Researcher: The target is a Sel1 repeat family protein, with this sequence: MKNCQQIIQLAKQGDAQSQYELGLMYELGAGVDKDLSQAFEWYQKSAQQEQAKAQYNLGIFFALGKGTKKDIIKSKQWIRRANENGYSGASIF

The starting binder is a nanobody: QLQLVESGGGLVQAGGSMRLSCAASRNTSFYIVGWHRQAPGKQRELVAKILAELPYYADSVKGRFTISRDNTKNTVYLQMNSLKVEDTAVYYCAAEYPTFGVDYWGQGTQVTVSS

A model of the two together, with the target as the first chain:
């Protein structure tokens, strides 16, 4: 199981799963200080690599204006992509 | 701890209307808030939910039910029109803090639709 330093290193190297996990760490303040803007940025990097959970979380951030300016259109687009990439929790929006 | 209290249930004739309310103990603007129902002997099923301004409806209620949110009152409403006997169930308010998957549930309110 990866520790926080491994997640950070792999995320900076471009690993999509680790970028998603680093987004969670910043959102929760787990292993790093809580920072919603950083969470948004790492979710975005992961989502651009088609990581479905990151796409869903990015869509949630846009819908709620978490770490970014609220944008319902972008929210719907990212949630739809998450569904297309197999994240079933996204199918209902 | 988020607390949810449902109100507005009761007995109604088929074809009638009813409005349920879900009052939250604090701001739920970051939550997906919605309604589930459970009829006797059946599994609990999602009825409707709302993320910010984005509603979702189960196919069985689409066009008949409307979910809405009043953030000034920390309250979510379910307007139920053209009620059918099969809408009879206990209706539960639920709030999901997305990205973490943490759920909060109300105690439920009985809705009974008579023919």
């Amino acid at each position: 199981m990866k520790n926080c330093q491994q997640i950070i290193q792999l995320a900076k190297q471009g690993d999509a799963q680790s970028q998603y996990e680093l987004g969670l760490m910043y959102e929760l303040g787990a292993g790093v200080d809580k920072d919603l803007s950083q969470a948004f940025e790492w979710y975005q990097k992961s989502a651009q690599q088609e990581q479905a959970k990151a796409q869903y979380n990015l869509g949630i951030f846009f819908a709620l204006g978490k770490g970014t300016k609220k944008d319902i259109i972008k929210s719907k687009q990212w949630i739809r992509r998450a569904n297309e990439n197999g994240y079933s929790g996204a199918s209902i929006f | 701890q988020l607390q949810l209290v449902e109100s507005g249930g009761g007995l109604v004739q088929a074809g009638g209307s009813m409005r349920l309310s879900c009052a939250a103990s604090r701001n739920t603007s970051f939550y997906i808030v919605g309604w589930h129902r459970q009829a006797p002997g059946k599994q609990r099923e999602l009825v409707a939910k709302i993320l910010a301004e984005l509603p979702y409806y189960a196919d069985s209620v689409k066009g008949r039910f409307t979910i809405s949110r009043d953030n000034t009152k920390n309250t979510v409403y379910l307007q139920m029109n053209s009620l059918k006997v099969e809408d009879t169930a206990v209706y539960y308010c639920a709030a999901e803090y997305p990205t973490f998957g943490v759920d909060y549930w109300g105690q439920g309110t009985q809705v009974t639709v008579s023919s």

How does it sit?

Modeller: All structures and binding effects here are model predictions, so experiments might show otherwise. Numbering is sequential along each chain, without an antibody scheme.

In CDR1, the binder's F30 rests against target L64 and K66, and I32 against target F93. In CDR2, K49, L51, L54 and Y56 cover a largely hydrophobic surface including target I60, L64, I72, I92 and F93, while E53 forms a salt bridge with target K70. In CDR3, P98 meets target I60, T99 hydrogen-bonds to target E27, and F100 lies on target L28.

Researcher: What does Y97Q do in the binder's CDR3?

Modeller: Predicted affinity is about unchanged. The tyrosine only grazes target K66 and glutamine finds no lasting partner, so there seems little to lose in this setting. The starting design stays.

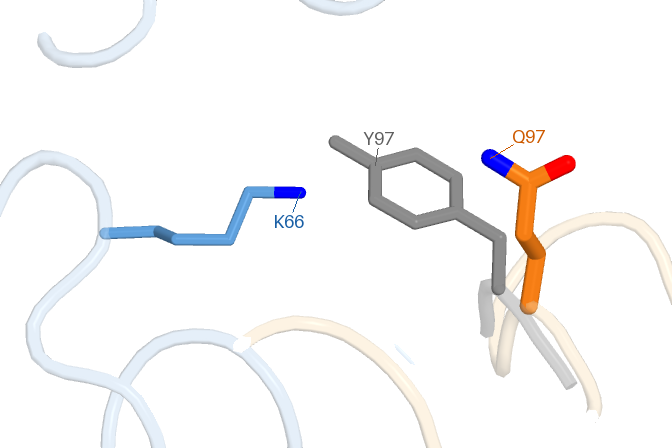
Y97Q near target K66, with the old side chain gray, the new one orange and target residues blue. Only one of the repeated predictions is pictured each time, with dashes for its possible hydrogen bonds; the text follows the consensus of the predictions, so the two can differ.

Researcher: And F30D+E96Q+F100T?

Modeller: A large predicted gain, making this the best design so far. D30 keeps the packing on target L64 and K66 and adds a salt bridge to that lysine. In CDR3, Q96 brushes target A90, where glutamate had no steady contact, and T100 still meets target L28. Binder K49 also gains a hydrogen bond to the backbone of target S91. The new charge pair plausibly helps, but no edit can be credited alone.

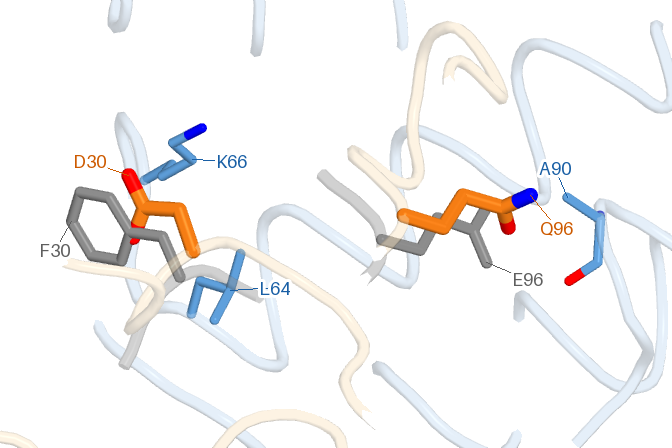
F30D and E96Q with target L64, K66 and A90.

Researcher: With those carried forward, how does binder Y56W fare?

Modeller: It ranks about the same and is not kept. This CDR2 tyrosine now leans on target F93, whereas tryptophan holds no stable contact, suggesting that the interaction contributes little.

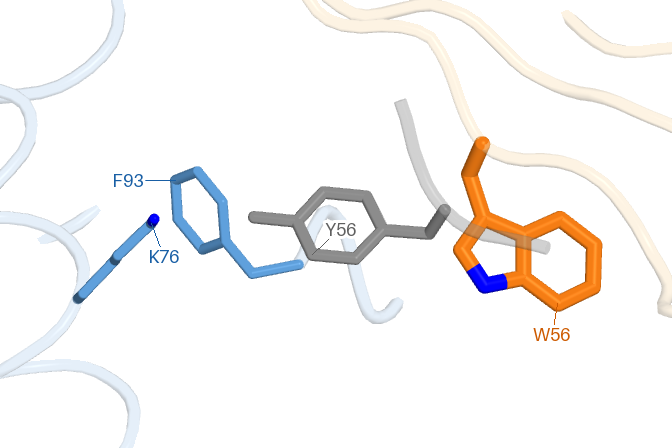
Binder Y56W with target K76 and F93.

Researcher: What about Y56W+P98Y?

Modeller: That mutant ranks far lower. Before the edits, binder Y56 touches target F93 and P98 touches target I60. Afterwards the nanobody cannot be placed reliably, so its new contacts are unknown.

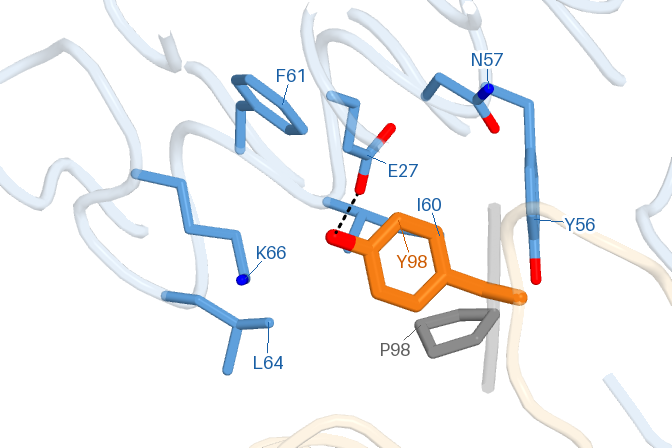
P98Y, from Y56W+P98Y, with target E27, Y56, N57, I60, F61, L64 and K66.

Researcher: And P98Y alone?

Modeller: Predicted affinity falls sharply, again with no dependable binding arrangement. This edit is therefore enough to account for the previous loss. Proline is compact and restricts the backbone, so it may both fit against target I60 and shape CDR3 in a way tyrosine cannot.

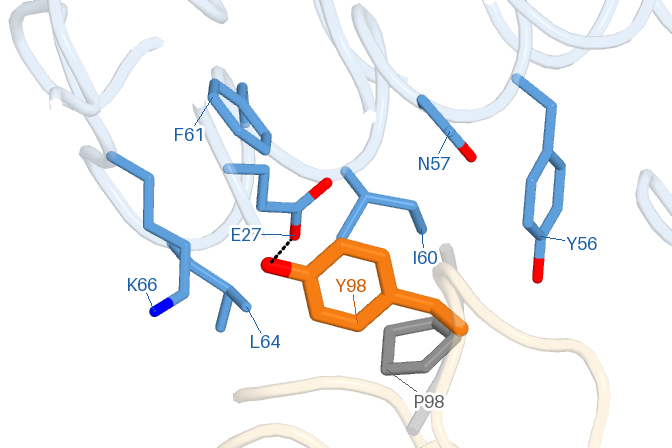
P98Y among target residues including Y56, I60 and L64.

Researcher: What happens with K49W+P98M?

Modeller: The predicted effect is strongly negative. W49 trades the hydrogen bond to target S91 for packing on F93, and M98 meets target L64 instead of I60. The nanobody shifts, losing D30's packing and the hydrogen bond that Y97 now makes to target E27. That fits a need for proline, though the edits are not separated here.

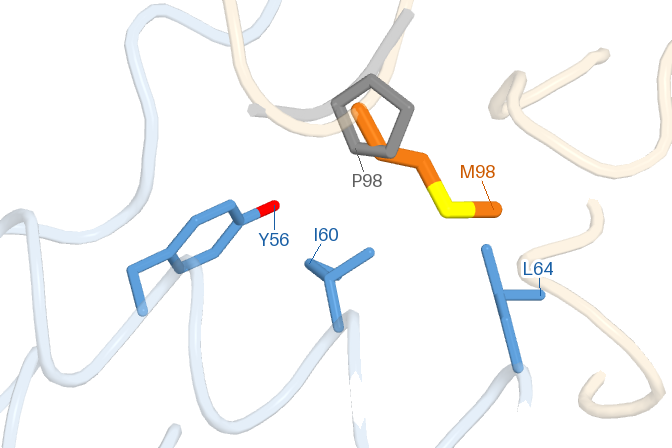
P98M with target Y56, I60 and L64.

Researcher: How does Y97D compare?

Modeller: It is predicted to be very damaging. In the best design so far, unlike the start, Y97 lies against target E27 and hydrogen-bonds to both E27 and K66. Aspartate holds neither, the binder moves, and D30's salt bridge disappears. Losing the ring and bringing a negative charge near target E27 may both cost binding.

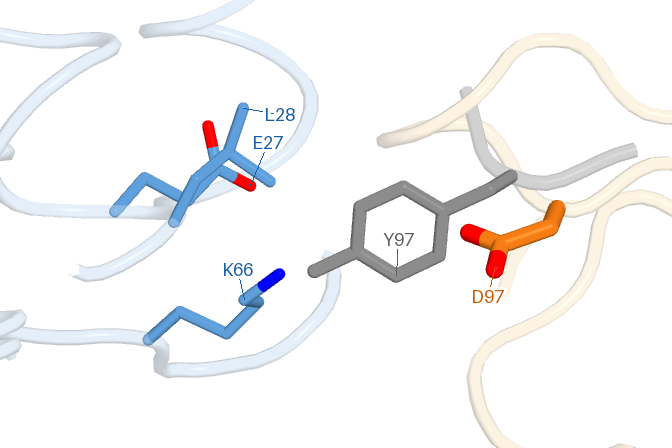
Y97D with target E27, L28 and K66.

Researcher: What of T99W, further along CDR3?

Modeller: A large predicted loss. T99 hydrogen-bonds to target E27 while nestling against N57, I60 and F61. With tryptophan, no convincing placement emerges, probably because the ring is too bulky for this spot on the target's helices.

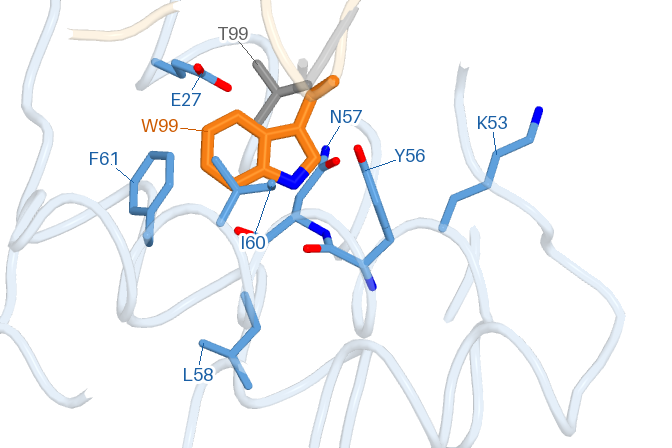
T99W laid onto the earlier design's pose, with target residues including E27, N57, I60 and F61.

Researcher: And L54Y in CDR2?

Modeller: Predicted affinity rises, and this becomes the best design so far. Leucine contacts target I72, while tyrosine keeps that contact and also reaches F93. The longer aromatic side chain seems suited to spanning these hydrophobic residues, one on a helix and one in a loop.

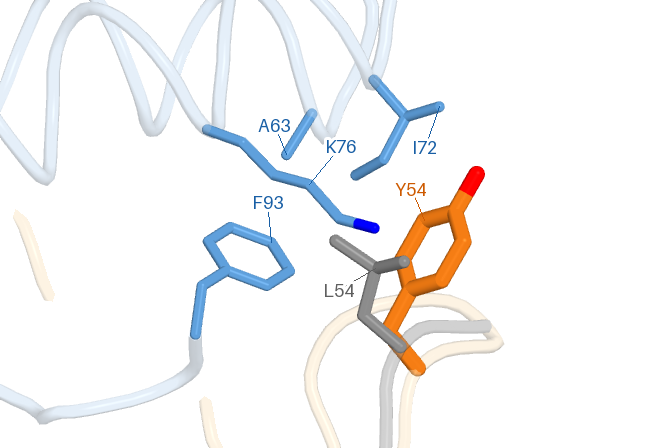
L54Y with target A63, I72, K76 and F93.

Researcher: With Y54 in place, what does Y31Q+Y97D+T99S do?

Modeller: It ranks far lower, with no trustworthy arrangement of the complex. Y31 in CDR1 has no steady partner beforehand, but Y97 and T99 both hydrogen-bond to target E27. Y97D is a likely contributor given its earlier result, although this mutant cannot apportion the loss.

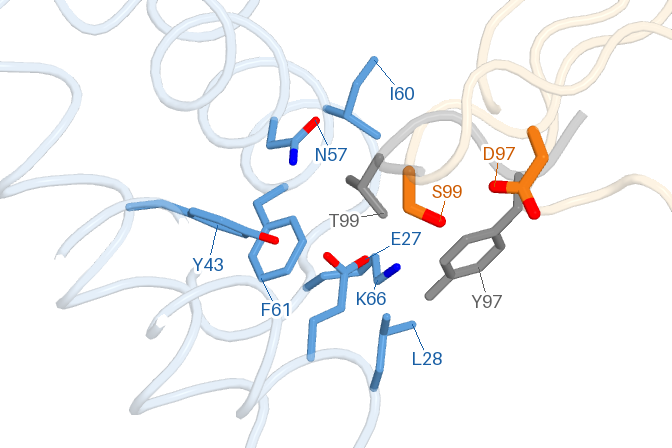
T99S and Y97D with target residues including E27, N57, I60 and K66.

Researcher: What about L51W?

Modeller: Predicted affinity drops steeply. L51 in CDR2 sits against target L64 and I92. Tryptophan adds target I60, A63 and F93, but binder Y54 loses its hold on target I72. The larger ring may disturb the neighbouring packing, so touching more residues need not mean fitting better.

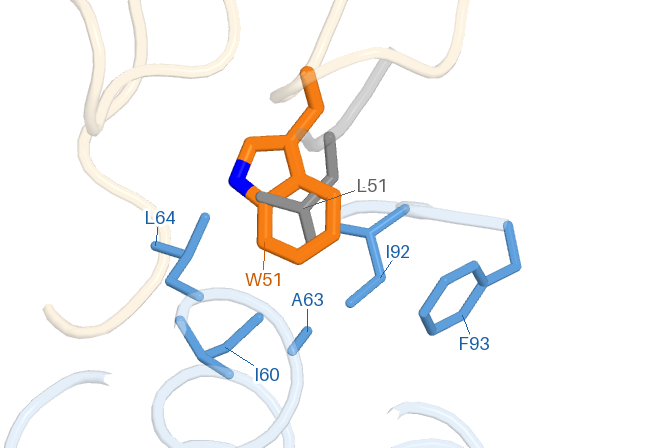
L51W with target I60, A63, L64, I92 and F93.

Researcher: And Y97D by itself, on the design carrying Y54?

Modeller: Again the predicted loss is large. The hydrogen bonds to target E27 and K66 vanish, the nanobody repositions, and T99 comes away from target N57 and I60. Y97D alone could thus explain the result for Y31Q+Y97D+T99S.

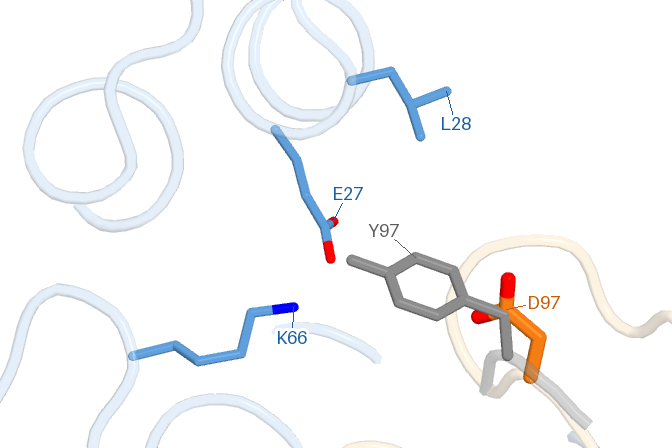
Y97D in the Y54 design, with target E27, L28 and K66.

Researcher: How does Y56R+Y97F rank?

Modeller: About level, so it is not carried forward. F97 still rests on target E27 but lacks the hydroxyl for hydrogen bonding. Binder Y56 only skims target S91 and I92, whereas R56 packs against I92 and F93 and hydrogen-bonds to S91 and the F93 backbone. Either the ring at 97 suffices, or arginine makes up for the lost bonds.

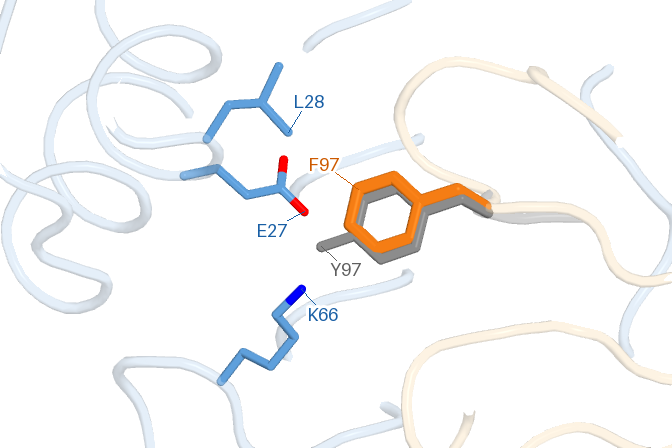
Y97F with target E27, L28 and K66.

Researcher: What is the effect of K49Q+T99I?

Modeller: The predicted effect is negative. Q49 hydrogen-bonds to the backbone of target S91, which lysine only brushes in this design. I99 preserves threonine's packing but loses the hydrogen bonds to target E27 and N57, and binder Y97 no longer packs against E27. Removing a hydroxyl beside that carboxylate is a plausible cause, though K49Q may contribute.

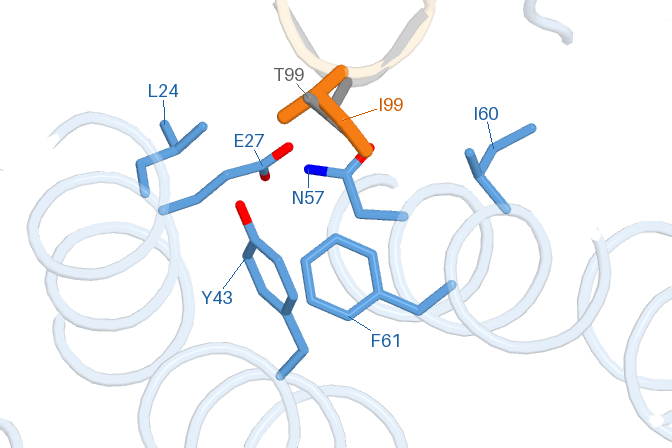
T99I with target residues including E27, N57, I60 and F61.

Researcher: And K49W+T99S?

Modeller: The pair is predicted to be tolerated, with no real change, and is not kept. Serine retains the hydrogen bond to target E27 but gives up threonine's packing. W49 settles on target F93, and binder I32 and H36 gain contacts with the same target loop, which may compensate. This fits a useful hydroxyl at 99 and points towards P98M in the earlier loss with K49W.

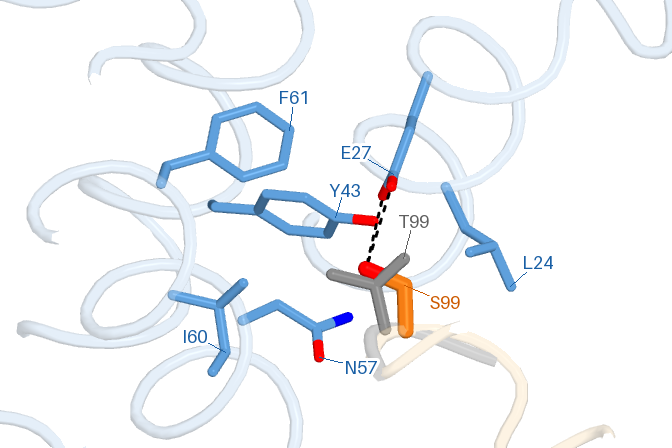
T99S with target residues including E27, N57, I60 and F61.

Researcher: What does P55I+Q96E give?

Modeller: A predicted gain, and both edits are kept. I55 in CDR2 lightly touches target F93, where proline had no steady contact. E96 restores the starting residue and loses a glancing contact with target A90. Elsewhere, binder K49 gains packing on target I92 and F93, and A52 on target A63, while T99 loses its contact with target F61 and its backbone bond to N57. Replacing proline may let CDR2 settle differently, but the edited residues' own contacts do not explain the gain.

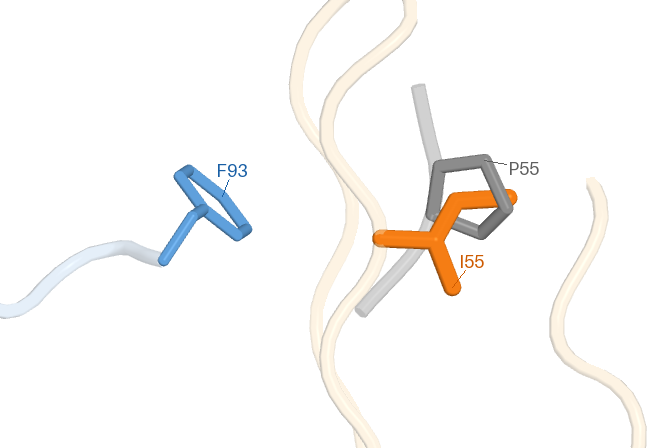
P55I with target F93.

Researcher: Which design ranks highest overall?

Modeller: The one carrying F30D+L54Y+P55I+F100T, which ranks far above the start and has a confidently predicted interface: QLQLVESGGGLVQAGGSMRLSCAASRNTSDYIVGWHRQAPGKQRELVAKILAEYIYYADSVKGRFTISRDNTKNTVYLQMNSLKVEDTAVYYCAAEYPTTGVDYWGQGTQVTVSS

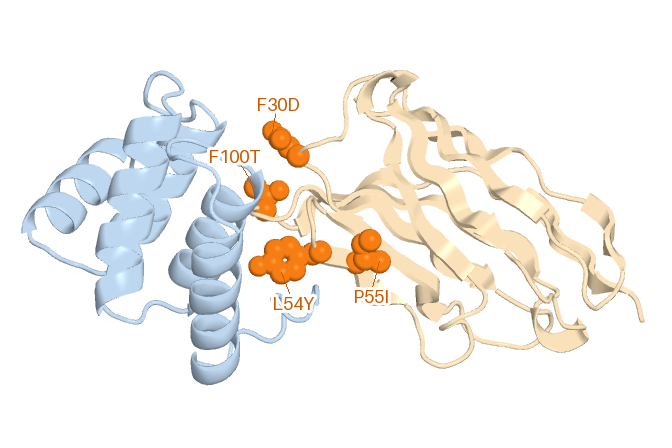
The whole final complex, with the target pale blue, the binder pale orange and side chains that differ from the start as orange spheres.

Researcher: So what does this target want from a binder?

Modeller: The predictions favor polar partners for its charged residues and well-sized packing on its hydrophobic surface. In CDR3, that means an aromatic ring at 97 against target E27, proline at 98 against target Y56 and I60, and a small hydroxyl-bearing residue at 99 to bond with E27. In CDR2, they favor leucine at 51 on target L64 and tyrosine at 54 spanning target I72 and F93, where it finally also hydrogen-bonds to S75. Acidic residues at binder 30 and 53 pair with target K66 and K70, though neither contribution is isolated, and I55 and T100 are likewise supported only in combination.

Binder position 56 appears permissive. The edits to avoid, by these predictions, are tryptophan at 51 or 99, aspartate at 97, a large replacement for P98, and probably removal of the hydroxyl at 99.